Nanobody design against a Cro/Cl family transcriptional regulator

Target, the Cro/Cl family transcriptional regulator from Turicimonas muris (possibly a single domain of it): MLLKEFASVSGKGFGMRLARALNVTPGIAYRWINGEKPTIQRCLQISMYTQNQVRCEEIRPDIDWNLISKYQKPDDSYLESKLCTPKNQI

Starting nanobody, numbered sequentially along the chain: EVQLVESGGGLVQAGGSLRLSCAASGSVSSINIMGWYRQAPGKQRVVVASINSSGNTFYSNSVKGRFTISRDNAKNTVYLQMNSLKPEDTAVYYCWLWSPGEGRYWGQGTQVTVSS

Computed backbone of the complex, before any changes:
């Protein structure tokens, strides 16, 4: 399901509940619902919160999640550097 | 095990109407969300409409104002009233449901064809 779809069928207050569950401001949660791109780690957290009804590829279709599952560590800051440059990053 | 049986598909002229029905059978303890996706030839399956047990809905922009989703919780049945049909609505329509703790289930699909 799209995040906007899940938010709509979950009723009023979903954005507040998501924000509380992920320890972010309601403003950040509403921006994600309206299409602002979360970080990779936040996509995983949103997906888990929705019991995988919203998949990471539905939140960020611009990311190759199959490739990430081979190389991803919990810290999402490494993905672009591992894919683009094999040399060590500081 | 849960089975979904779709009905009401077929061939209709542009501007016409169809009503799709989908009944869940088998052992279902709780159904939170029911909905409809469609798949046109050579395209990915996309959302049409969704509804939760309290009657909260979502509609894709392409069907908003023309389609109405409803459900009968006593019968575990979801309906899609499709009005003002266009050739672009031609697809296989899949019903689905989500039961927390049991997972997501899909129907086999029903063909809707809208002729000009």
């Amino acid at each position: 399901m799209l995040l906007k779809e899940f938010a709509s069928v979950s009723g009023k207050g979903f954005g507040m509940r998501l924000a509380r569950a992920l320890n972010v401001t309601p403003g950040i949660a509403y921006r994600w619902i309206n299409g602002e791109k979360p970080t990779i780690q936040r996509c995983l957290q949103i997906s888990m919160y929705t019991q995988n009804q919203v998949r990471c590829e539905e939140i960020r279709p611009d990311i190759d999640w199959n490739l990430i599952s081979k190389y991803q560590k919990p810290d999402d800051s490494y993905l672009e550097s591992k894919l683009c440059t094999p040399k060590n990053q500081i | 095990e849960v089975q979904l049986v779709e009905s009401g598909g077929g061939l209709v002229q542009a501007g016409g109407s169809l009503r799709l029905s989908c009944a869940a059978s088998g052992s279902v303890s709780s159904i939170n969300i029911m909905g409809w996706y469609r798949q046109a030839p050579g395209k990915q399956r996309v959302v049409v409409a969704s509804i939760n047990s309290s009657g909260n809905t979502f509609y894709s922009n392409s069907v908003k104002g023309r389609f109405t989703i409803s459900r009968d919780n006593a019968k575990n049945t979801v309906y899609l009233q499709m009005n003002s049909l266009k050739p672009e609505d031609t697809a296989v329509y899949y019903c689905w449901l989500w039961s927390p703790g049991e997972g997501r289930y899909w129907g086999q699909g029903t063909q809707v064809t809208v002729s000009s």

All structures and binding outcomes described here were computed rather than measured.

1. The replacement F58I, in CDR2, was computed to be strongly unfavorable. In the starting design, the nanobody's F58 lay against target K4, E5 and S8, the last two on a helix. With isoleucine, no reliable complex emerged. A shorter side chain that branches near the backbone may have been unable to cover that surface.

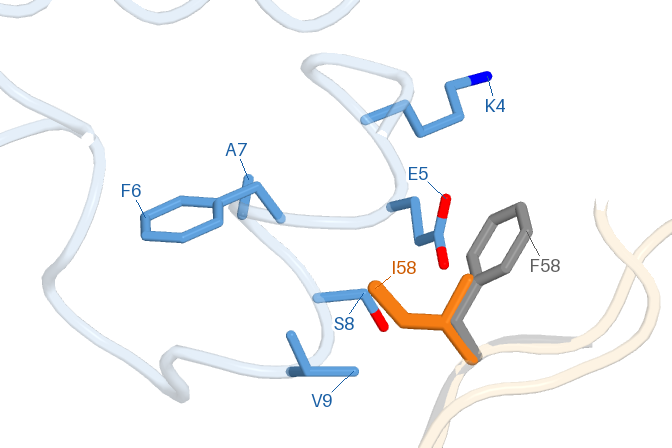
F58I overlaid on the earlier pose beside target K4 to V9, with the old side chain gray, the new one orange and target residues blue. Dashes in these pictures mark polar contacts in a single prediction; only those that persist from model to model count as bonds in the text.

2. With P100S, in CDR3, predicted binding was essentially unchanged. Serine, like proline, only grazed target Q51. Elsewhere, the nanobody's W98 lost its packing against target F6, and its R104 lost a hydrogen bond to target Q53, apparently at little cost. The starting design remained the incumbent.

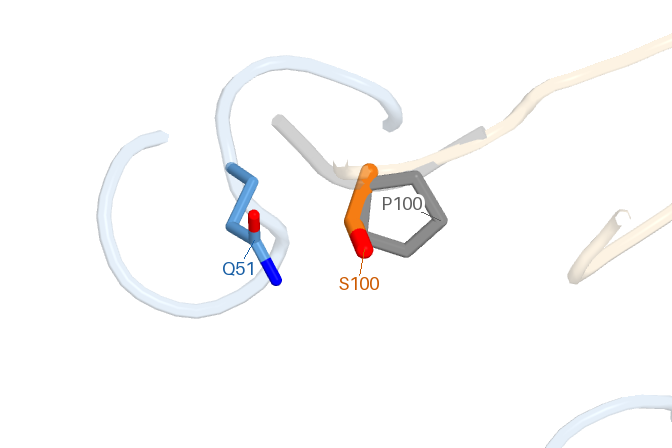
P100S near target Q51.

3. P100E reduced predicted binding sharply. Glutamate gave up proline's faint contact with target Q51 and found no steady partner. The W98 and R104 contacts lost with serine disappeared here too, so they did not explain the difference. An unpaired negative charge at the edge of the interface was one possible cause.

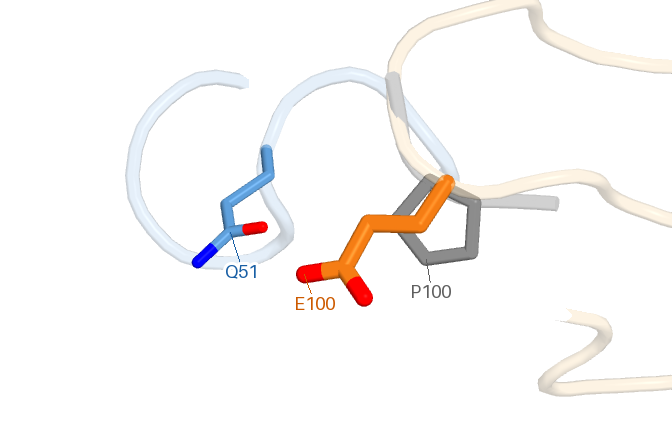
P100E near target Q51, with the old binder overlaid on the new pose.

4. The pair S50A/P100I was computed to be highly unfavorable. S50, in CDR2, had packed against target E5 and hydrogen-bonded to it, while P100 had brushed target Q51. Alanine removed the hydroxyl, isoleucine put a branched hydrophobic group into CDR3, and the variant had no dependable binding mode. Neither replacement could be singled out as the cause.

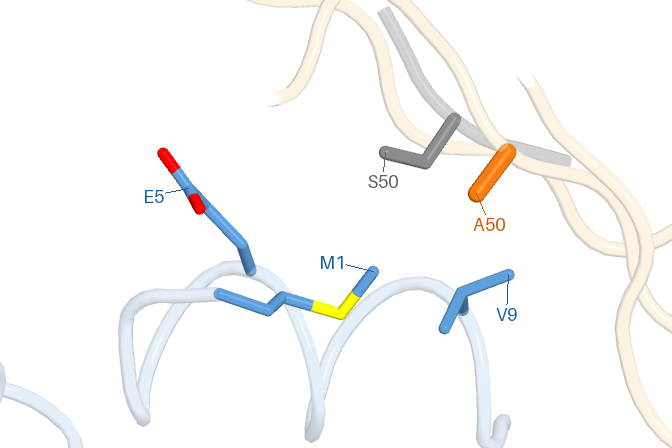
S50A with target M1, E5 and V9.

5. S50G/F58M improved predicted binding and became the incumbent. Glycine gave up serine's contacts with target E5 and just touched V9, while methionine packed on E5 and V9 in place of phenylalanine's K4, E5 and S8. The nanobody's framework residue V47 moved its contact from target E5 to M1, its I33 lost contact with M1, and the backbone of its G101 gained a hydrogen bond to target Q51. Removing a side chain at 50 may have let the flexible methionine settle against the helix, although the two effects were not separated.

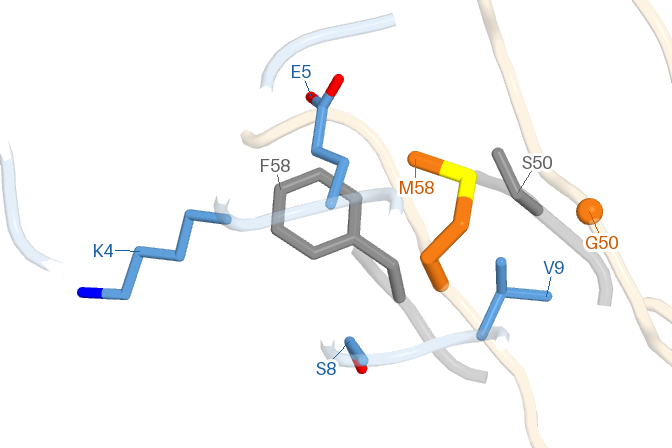
S50G/F58M with target K4, E5, S8 and V9.

6. Predicted binding was greatly reduced by G50W. Glycine had made only glancing contact with target V9, and tryptophan in its place left no convincing complex. That sparse contact probably did not mean there was room for an indole ring between the nanobody and the helix.

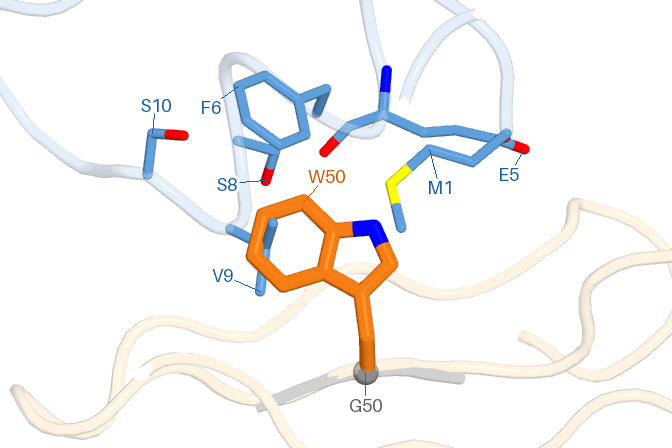
G50W overlaid on the earlier pose, with target M1, E5, F6 and S8 to S10.

7. W98I, in CDR3, was computed to be very unfavorable. The tryptophan had packed against target F6, Q51 and Q53, linking a helix residue to a loop distant in sequence. The isoleucine variant could not be placed on the target with confidence. Hydrophobicity alone seemed insufficient where a broad, flat ring had spanned those residues.

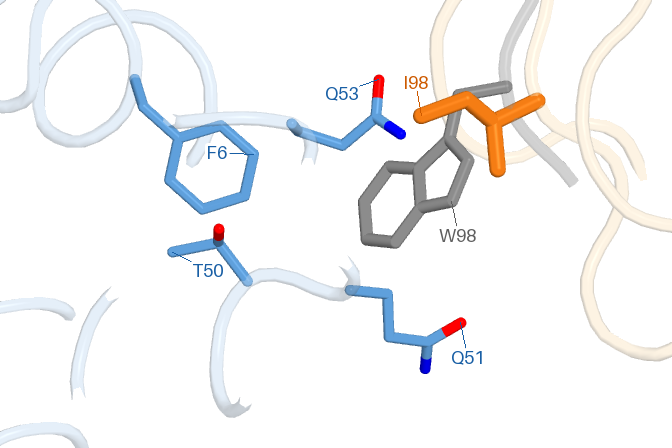
W98I overlaid on the earlier pose, with target F6, T50, Q51 and Q53.

8. For M58H, predicted binding was much reduced. Methionine had rested on target E5 and V9, and histidine yielded no trustworthy pose. A polar ring was plausibly a poor partner for valine and the aliphatic part of glutamate. Together with the phenylalanine and isoleucine results, this suggested that position 58 needed both reach and nonpolar character.

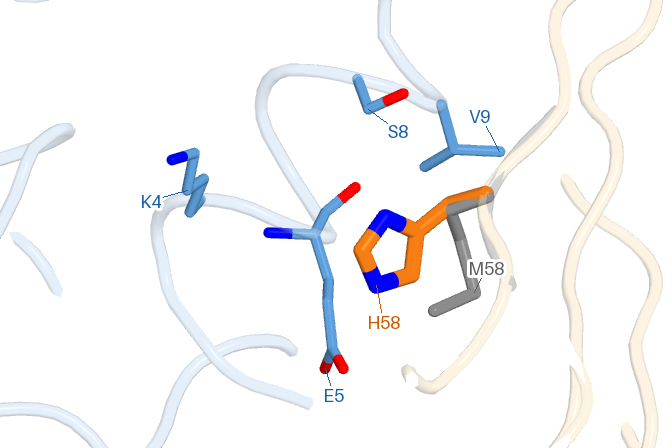
M58H overlaid on the earlier pose, with target K4, E5, S8 and V9.

9. G101S, in CDR3, was computed to be favorable and was carried forward with S50G/F58M as the new incumbent. Serine itself made no steady target contact, and glycine's backbone hydrogen bond to target Q51 disappeared. Instead, the nanobody's W98 and the backbone of its P100 both hydrogen-bonded to Q51. Its N52 also gained a hydrogen bond to the backbone of target S10, while I33, in CDR1, lost contact with target F6. The benefit appeared indirect, perhaps because serine, being less flexible than glycine, held the loop in a better shape.

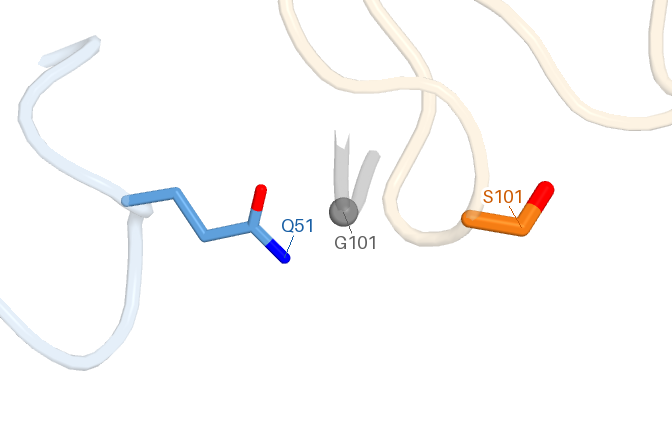
G101S near target Q51.

10. N56V/P100H reduced predicted binding. In CDR2, N56 had packed on target V9 and G11, whereas valine only skimmed S8 and V9. Histidine exchanged proline's backbone hydrogen bond to target Q51 for packing and hydrogen bonds with target S10 and R17. The pose shifted, bringing the nanobody's I33, Y37 and Q44 to target S10, Q53 and R55, respectively. Hydrogen bonds were lost from its N52 to target S10, T57 to S8, and W98 to Q51. The new contacts apparently did not make up for the old, though the cost could not be assigned to either replacement.

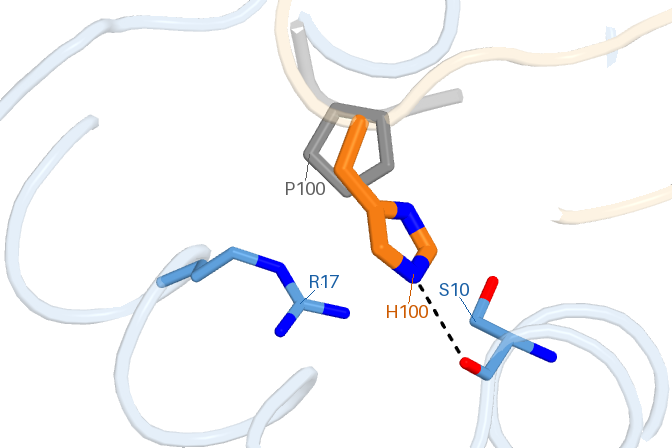
P100H with target S10 and R17, the old binder overlaid on the new pose.

11. Together, G50I/N52A were computed to be strongly unfavorable. G50 had lain just within reach of target V9, while the nanobody's N52 had packed on V9 and hydrogen-bonded to the backbone of V9 and S10. No well-defined complex remained. Crowding at 50, loss of the amide at 52, or both could have been responsible.

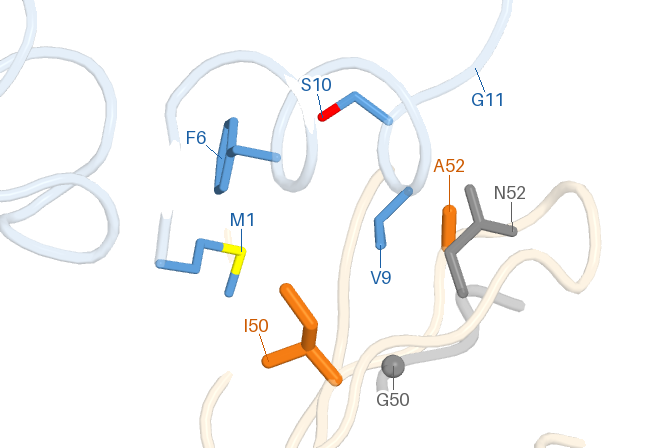
G50I/N52A with target M1, F6, V9, S10 and G11.

12. With W98H, predicted binding was severely reduced. In the incumbent, tryptophan both packed on target F6, Q51 and Q53 and hydrogen-bonded to Q51. Histidine is also aromatic and can donate a hydrogen bond, yet it gave no credible pose. As with isoleucine, the likely shortcoming was the loss of the indole's large surface.

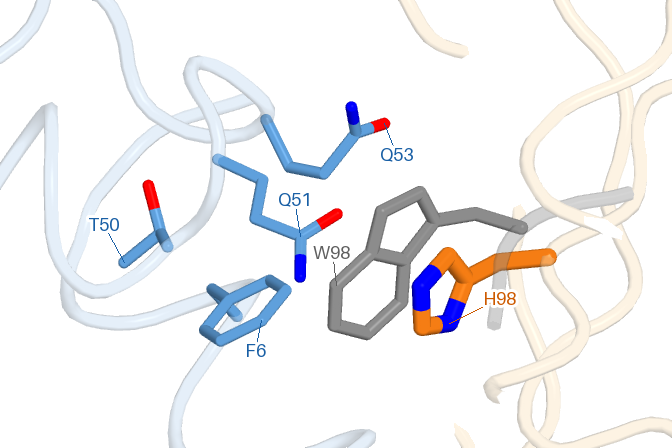
W98H overlaid on the earlier pose, with target F6, T50, Q51 and Q53.

13. W96T, also in CDR3, was computed to be markedly unfavorable. W96 had packed only against target M1, but with threonine the binding mode became uncertain. That contact alone hardly explained so large an effect, and the ring may also have supported the base of CDR3.

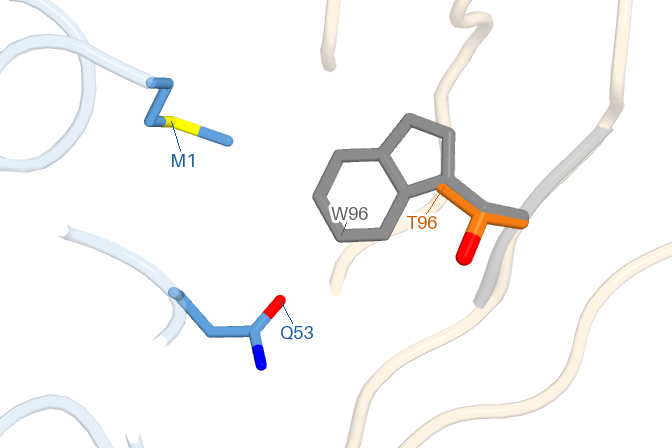
W96T overlaid on the earlier pose, with target M1 and Q53.

14. N56F left predicted binding far lower. Asparagine had fitted against target V9 and G11, where the helix gives way to a loop, and the phenylalanine variant found no reliable placement. Since a target glycine exposes mostly backbone, a compact polar side chain may have suited this spot better than a hydrophobic one, in keeping with valine's looser contact in trial 10.

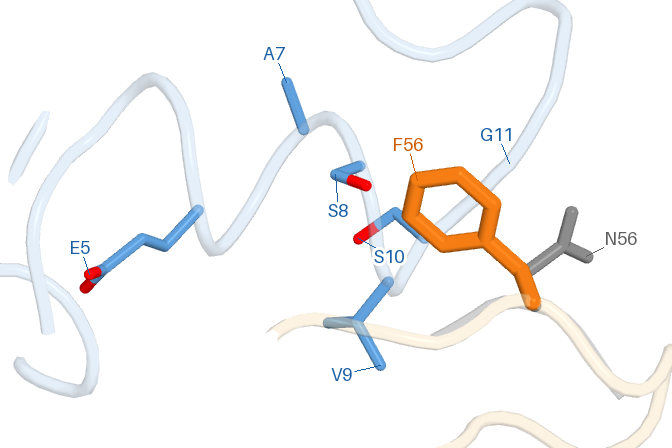
N56F overlaid on the earlier pose, with target E5 and A7 to G11.

15. The combination G50A/G103D was computed to be very unfavorable. Alanine lightly touched target M1 as well as V9. In CDR3, aspartate replaced glycine's marginal contact with target Q51 with a salt bridge to target K87. The nanobody's I33 gained contact with target F6, and its Y37 and W96 with Q53, but the hydrogen bonds from T57 to target S8 and from W98 to Q51 were lost. Both had also vanished in trial 10, suggesting that they mattered more than the added contacts. Which replacement disturbed them was unresolved.

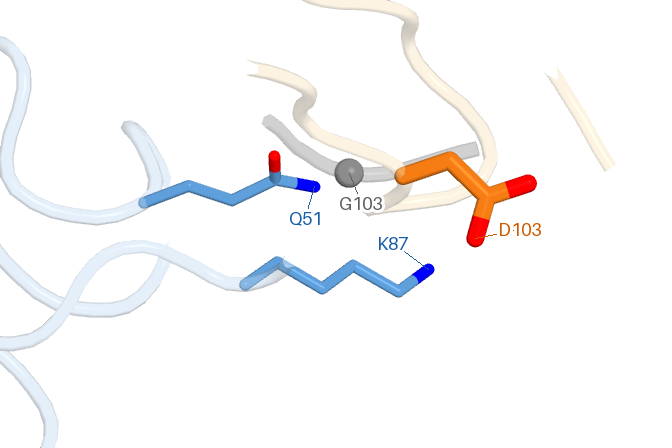
G103D with target Q51 and K87, the old binder overlaid on the new pose.

16. T57R, in CDR2, left predicted binding about the same, and the incumbent was kept. Threonine's backbone had hydrogen-bonded to target S8, while arginine merely brushed S8 and V9 and formed no salt bridge. Losing that bond was therefore tolerable here, so its loss was unlikely to explain trials 10 and 15 by itself.

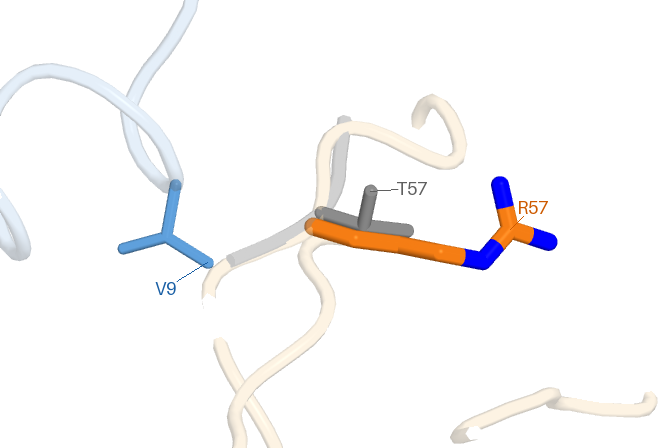
T57R near target V9.

The best design was that of trial 9, carrying S50G/F58M/G101S. Its predicted binding was greatly improved over the start, and its interface was modelled with confidence.

Final nanobody: EVQLVESGGGLVQAGGSLRLSCAASGSVSSINIMGWYRQAPGKQRVVVAGINSSGNTMYSNSVKGRFTISRDNAKNTVYLQMNSLKPEDTAVYYCWLWSPSEGRYWGQGTQVTVSS

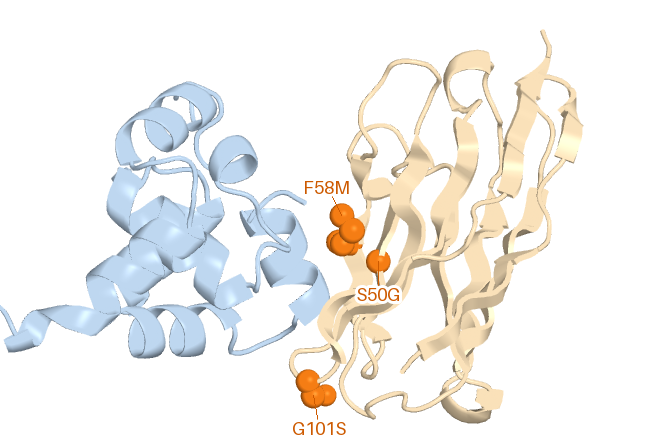
The final complex, with the target pale blue, the nanobody pale orange and side chains that differ from the start shown as orange spheres.

For this target, the predictions favored a nanobody that covered the N-terminal stretch from M1 to G11 while holding the loop at Q51 and Q53. Against the helix, they favored glycine at nanobody position 50 paired with a long, nonpolar methionine at 58, and a compact asparagine at 56. The nanobody's N52 supplied an amide for the target backbone at V9 and S10, though it was never replaced alone. Its I33 and V47, both unvaried, provided hydrophobic packing on target V9 and M1.

In CDR3, the predictions favored tryptophan at 96, against target M1, and at 98, across target F6, Q51 and Q53. Serine at 101 was preferred to glycine, apparently by helping W98 and the P100 backbone hydrogen-bond to Q51. Arginine at 57 and, in the starting design, serine at 100 brought no clear gain or loss. The predictions argued against bulk at 50 or 56, isoleucine or histidine at 58, smaller replacements for either tryptophan, and glutamate at 100. They also disfavored the variants that reached target R17 or K87 while giving up the W98 hydrogen bond to Q51.